The binder covers a largely helical surface of a four helix bundle protein from Bacteroidota, spanning the target's N-terminal tail, the helix that follows it and a helix near the C-terminus. The binder is a nanobody, numbered sequentially along its chain rather than by an antibody scheme. All structures and binding effects here are computed, not measured, and may be mistaken.

Target sequence: MATIQSFEDLKVWQKSRILCNEIFDLITTGKFSKDFALVDQINKSSGSVMDNIAEGFGRMGNKEFINFLTYTYGSALECKSQLYRALDRKYMSKEKSEELFDLIEEIKKMTNALISYLGHSDLKGQKFKVRDNKKG

Starting nanobody, the first baseline: EVQLVESGGGLVQAGGSLRLSCAASGFTSNDLLMTWYRQAPGKEREWVAAITSDGITNYADSVKGRFTISRDNSKNTVYLQMNSLKPEDTAVYYCNVLEIIRGGNLAEYWGQGTQVTVSS

## D31->H/I100->Q/G104->L/E108->W

Binder D31 hydrogen-bonds to target Y117 and S121, I100 rests against target Y117 and F128, G104 pairs backbones with target K129, and E108 meets target A2, I4 and K11. What happens to binding with D31->H/I100->Q/G104->L/E108->W?

It is predicted to get much weaker. No reliable pose emerges, so the loss cannot be traced to any particular contact.

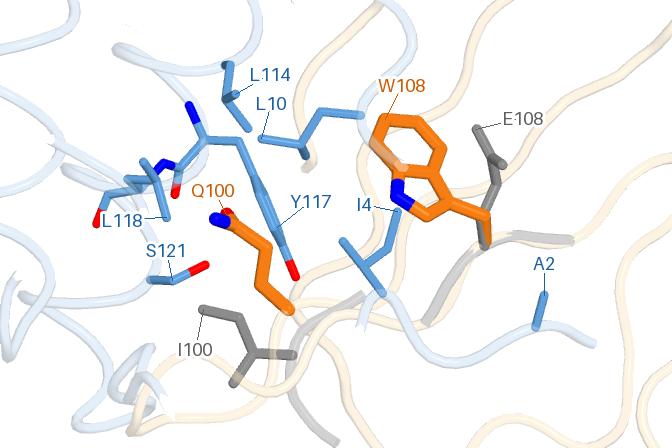
I100->Q/E108->W overlaid on the baseline pose near target A2, I4 and Y117, with old side chains gray, new ones orange and target residues blue. Dashes in these pictures mark polar contacts in a single prediction; the description keeps to bonds found in a majority of the models.

## L32->Y/E99->Q/I100->L

Binder L32 and E99 only graze target Y117, while I100 lies against it and target residues 126 to 128. Does L32->Y/E99->Q/I100->L bind more tightly or more loosely than the baseline?

More tightly, by prediction, and it becomes the baseline. L100 keeps the backbone hydrogen bond to target Y117 and now meets target L118 and L123, although contacts with target F128 and K129 disappear. Leucine may suit this hydrophobic patch, but its contribution is not isolated.

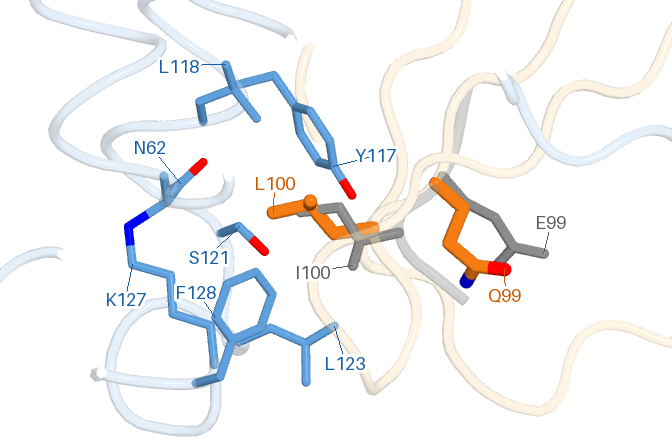
I100->L/E99->Q beside target Y117, L118 and L123.

## D31->S/E108->L

Binder D31 hydrogen-bonds to target Y117, S121 and D122, while E108 pairs backbones with target A2 and touches I4. True or false: D31->S/E108->L binds less tightly than the baseline.

True, and the computed loss is large. Either acidic side chain could matter, but there is no dependable pose to show which.

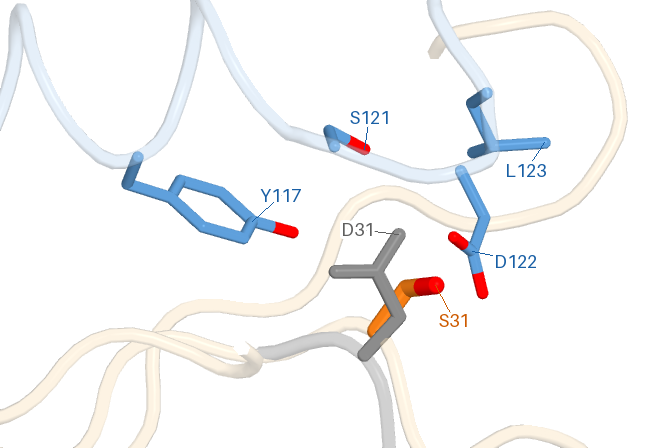
D31->S overlaid on the baseline pose near target Y117, S121 and D122.

## Y32->R/L33->Q/N58->R/Y109->K

Binder Y32 brushes target Y117, L33 covers target A113 and Y117, N58 meets target K109, and Y109 meets target M1. What happens with Y32->R/L33->Q/N58->R/Y109->K?

Predicted binding falls sharply, and the pose is uncertain. Plausibly, polar groups serve the hydrophobic contacts poorly, and arginine at 58 repels target K109.

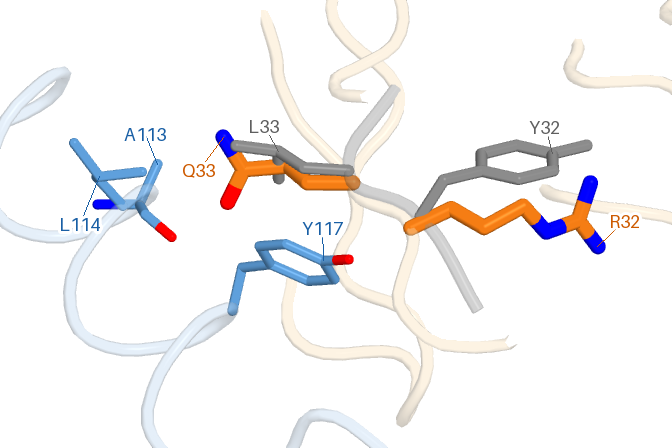
L33->Q/Y32->R overlaid on the baseline pose near target A113, L114 and Y117.

## Y32->I/L98->I

Binder Y32 skims target Y117, and L98 lightly touches target I4, L114 and Y117. Would Y32->I/L98->I bind more tightly or more loosely?

Far more loosely in the model, with no trustworthy pose. Such faint contacts do not explain the loss, though beta-branched isoleucines might distort the binding loops.

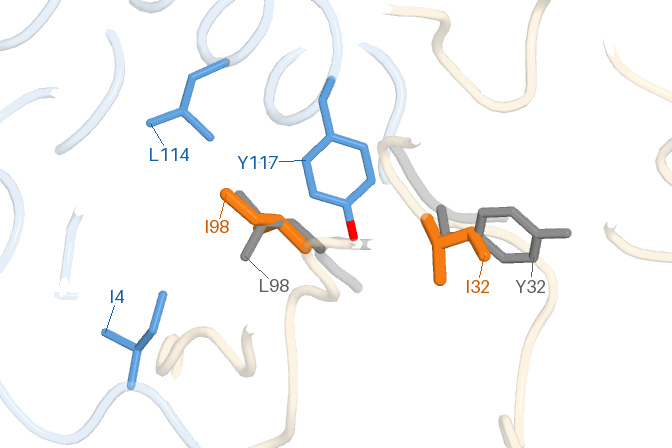
L98->I/Y32->I with target I4, L114 and Y117.

## G104->R/Y109->L

Binder G104 now has no steady partner, and Y109 leans on target M1. True or false: G104->R/Y109->L weakens binding.

False; it is predicted to bind more tightly and becomes the baseline. R104 rests against target M60 and hydrogen-bonds to its backbone. L109 stays on target M1, joined by binder V2 and F27. The smaller leucine may let a hydrophobic cluster close around that methionine.

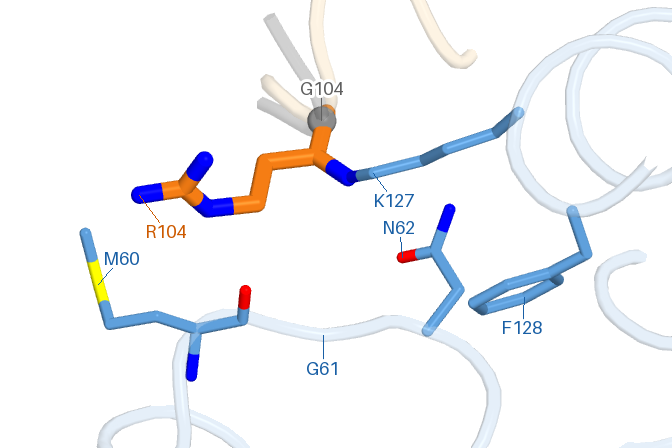
G104->R beside target M60, G61 and N62.

## Y59->Q/L98->M/R102->L

The backbone of binder Y59 hydrogen-bonds to target K109, L98 grazes target I4, L114 and Y117, and R102 has no lasting contact. What does Y59->Q/L98->M/R102->L do to binding?

Very little, by prediction, so the baseline stays. Q59 loses the hydrogen bond, M98 adds a faint touch on target L10, and L102 remains unengaged. The salt bridge from binder E108 to target K11 also goes, suggesting that it is dispensable here.

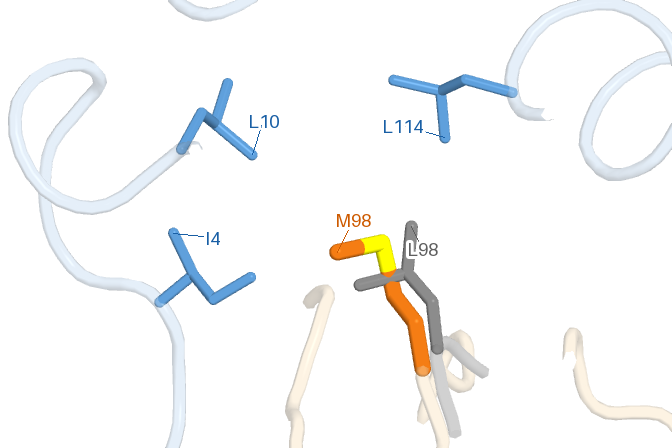
L98->M near target I4, L10 and L114.

## N58->T/E108->L

Binder N58 lies against target K109, while E108 contacts target A2 and I4 and forms a salt bridge with K11. Is N58->T/E108->L tighter or looser than the baseline?

Much looser, as computed. T58 only brushes target K109 and A113. L108 keeps the contacts with target A2 and I4 but cannot pair charges. Poorer packing at 58 and lost polarity at 108 may both contribute.

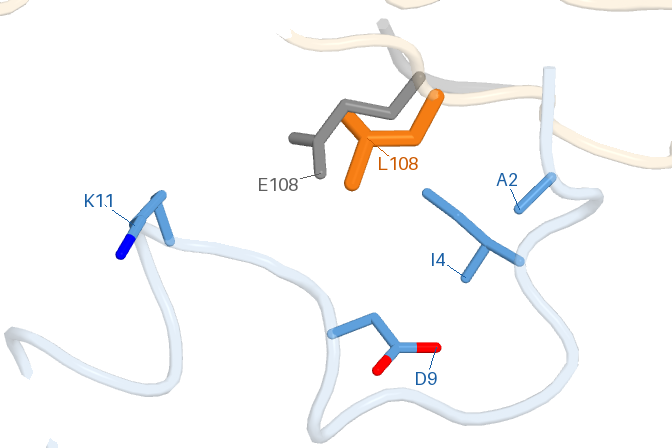
E108->L beside target A2, I4, D9 and K11.

## Y32->P/A107->V

Binder Y32 just reaches target Y117, and A107 sits against target M1. True or false: Y32->P/A107->V binds less tightly.

True, by a wide predicted margin. Both positions keep their contacts, but binder F27 leaves target M1 and D31 no longer nestles against target S121. Proline may reshape CDR1, the first binding loop, although valine could also crowd the methionine.

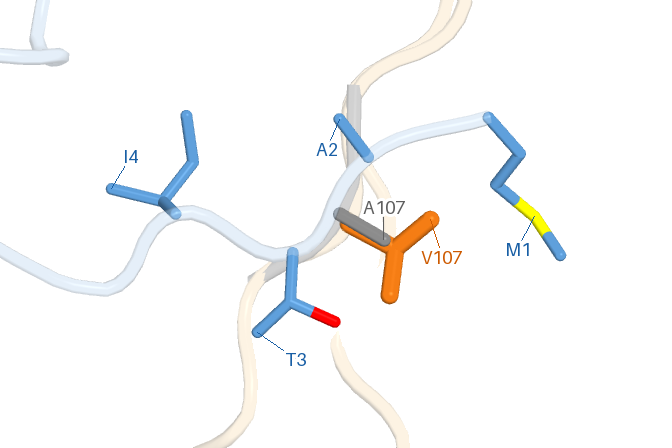
A107->V beside target M1, A2, T3 and I4.

## Q99->E/R104->G/L109->Y

Binder Q99 grazes target M1 and Y117, R104 holds target M60, and L109 touches target M1. What happens if Q99->E/R104->G/L109->Y restores their starting residues?

Modelled binding gets weaker. G104 gives up target M60, and although Y109 still meets target M1, binder V2 and F27 withdraw. This fits the idea that leucine at 109 lets the cluster form.

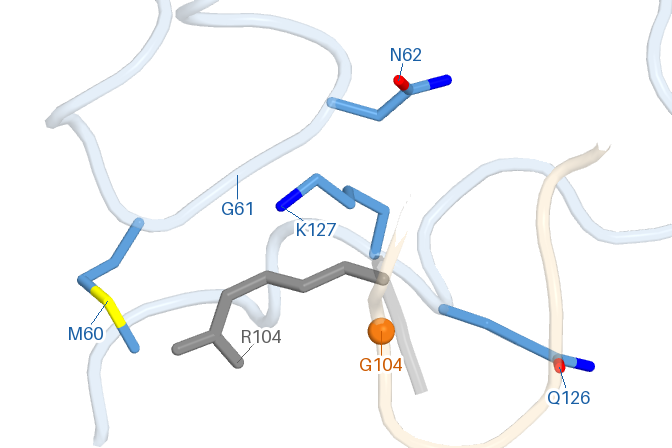
R104->G near target M60, N62, Q126 and K127.

## I56->L/E108->W

Binder I56 rests on target H120, and E108 engages target A2, I4 and K11. Does I56->L/E108->W tighten or loosen binding?

It is expected to loosen it greatly. L56 keeps its contact, but W108 trades those of glutamate, including the backbone pairing, for contact with target D9. The bulky ring probably fits poorly beside the target's tail.

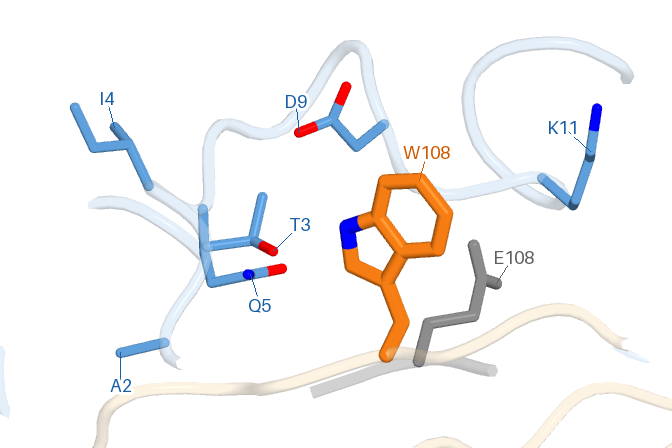
E108->W near target A2, I4, D9 and K11.

## T57->A/L100->I/R104->G

Binder T57 has no steady contact, L100 meets target N62, Y117, L118 and L123, and R104 holds target M60. True or false: T57->A/L100->I/R104->G binds less tightly.

False; predicted binding is roughly equal, and the baseline stays. I100 retains target Y117 and L118, while A57 and G104 have no stable partners. Either aliphatic residue seems adequate at 100, and the earlier gain may owe more to binder L109 than to R104.

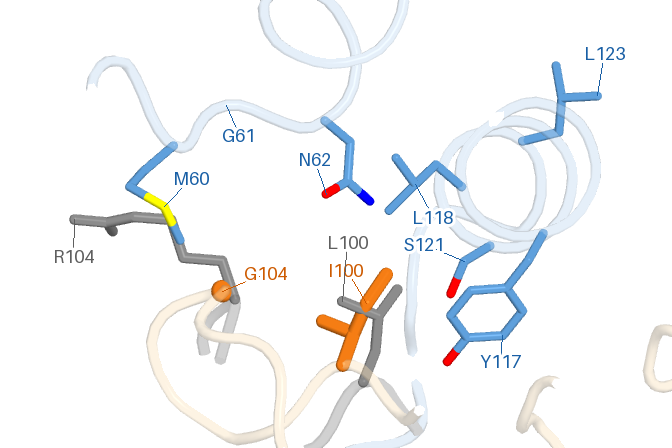
L100->I/R104->G with target M60, N62, Y117 and L118.

## D54->E/N58->D/L98->M/R102->G

Binder D54 skims target H120, N58 touches target K109, L98 grazes target I4, L114 and Y117, and R102 is unengaged. What happens with D54->E/N58->D/L98->M/R102->G?

Predicted binding improves, making this variant the baseline. The longer E54 lies against target H120 and forms a salt bridge with K124, while D58 forms one with target K109. M98 makes only light contact and G102 none that lasts. Charge pairing is the likeliest explanation, though no replacement is tested alone.

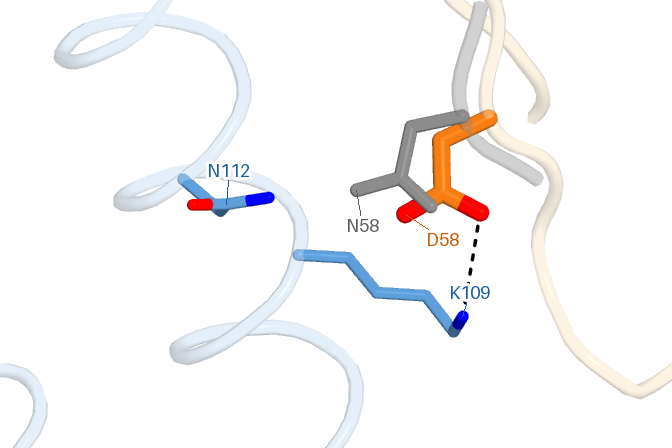
N58->D beside target K109 and N112.

## F27->W/Q99->W/L106->Q

Binder F27 touches target M1, Q99 brushes target M1 and Y117, and L106 lies against target I4 and pairs backbones with it. Would F27->W/Q99->W/L106->Q hold more tightly or more loosely?

Far more loosely, by prediction. Q106 keeps its contacts and W99 meets target M1, but binder W27, V2 and V97 all lose that methionine. The large rings may disrupt the cluster around it.

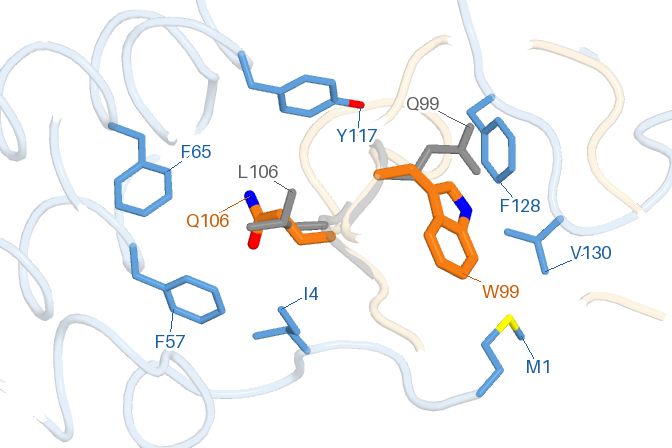
L106->Q/Q99->W near target M1, I4 and Y117.

## D31->Y/E54->Y/E108->L

Binder D31 hydrogen-bonds to target Y117 and S121, E54 engages target H120 and K124, and E108 meets target A2 and I4. True or false: D31->Y/E54->Y/E108->L weakens binding.

True; computed binding is far weaker, with no convincing pose. Tyrosine cannot form the salt bridge to target K124, which may be part of the cost.

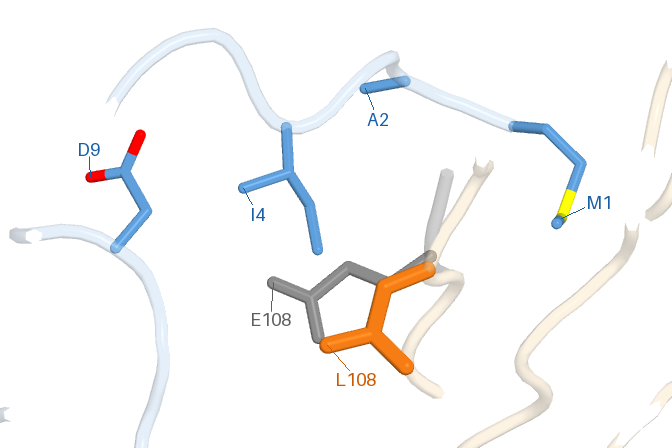
E108->L overlaid on the baseline pose near target M1, A2, I4 and D9.

## E54->H/D58->Y/M98->W

Binder E54 and D58 pair with target K124 and K109, while M98 skims target I4, L10, L114 and Y117. What happens to binding with E54->H/D58->Y/M98->W?

It drops steeply in the model. H54 still touches target H120, Y58 shifts to target N112, A113 and S116, and W98 presses against target I4, L10 and L114. The salt bridges at 54 and 58 vanish, and the added packing apparently cannot compensate.

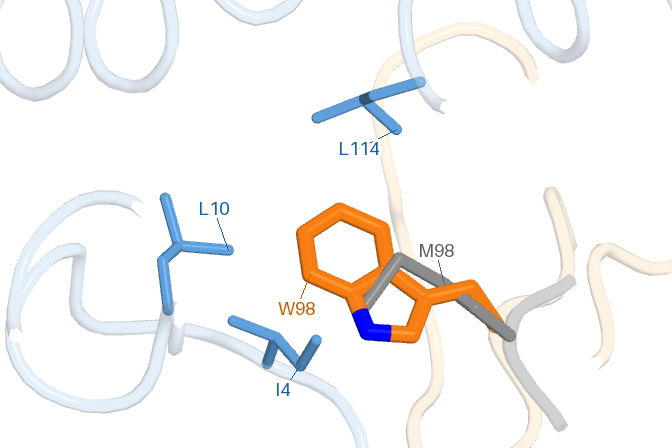
M98->W beside target I4, L10 and L114.

## What does this target want from a binder?

The best design carries L32->Y/D54->E/N58->D/L98->M/E99->Q/I100->L/R102->G/G104->R/Y109->L. It has a confidently modelled interface and is predicted to bind far better than the start.

Its sequence: EVQLVESGGGLVQAGGSLRLSCAASGFTSNDYLMTWYRQAPGKEREWVAAITSEGITDYADSVKGRFTISRDNSKNTVYLQMNSLKPEDTAVYYCNVMQLIGGRNLAELWGQGTQVTVSS

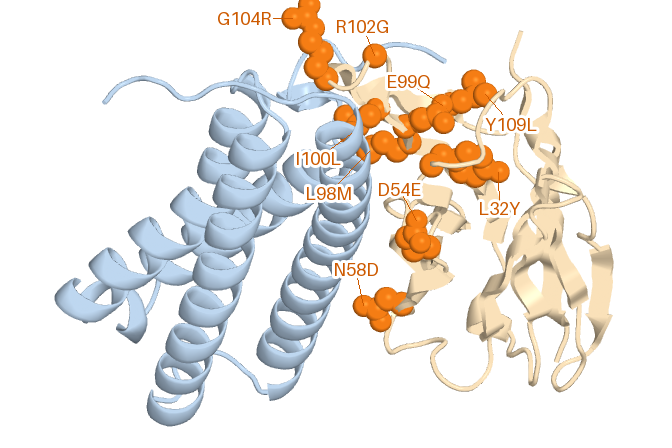
The whole final complex, with the target pale blue, the binder pale orange and side chains that differ from the start as orange spheres.

The predictions favor acidic side chains at binder 54 and 58, facing target K124 and K109. Around target M1 they favor a hydrophobic cluster of binder V2, F27, V97, A107 and L109. Leucine or isoleucine suits binder 100, beside target Y117 and L118. The favored designs also retain binder D31 at target S121, L33 at target Y117, W47 against target E106, K109 and M110, and the backbone pairing of binder L106 and E108 with the target's tail. Binder 102 and 104 appear more tolerant.

The predictions disfavor extra bulk near target M1, trading the salt bridges for aromatic rings, and arginine, isoleucine or proline at binder 32. Every variant that replaces binder D31 or E108 is predicted to bind far worse. Because the replacements always come in groups, these preferences for individual positions remain inferences.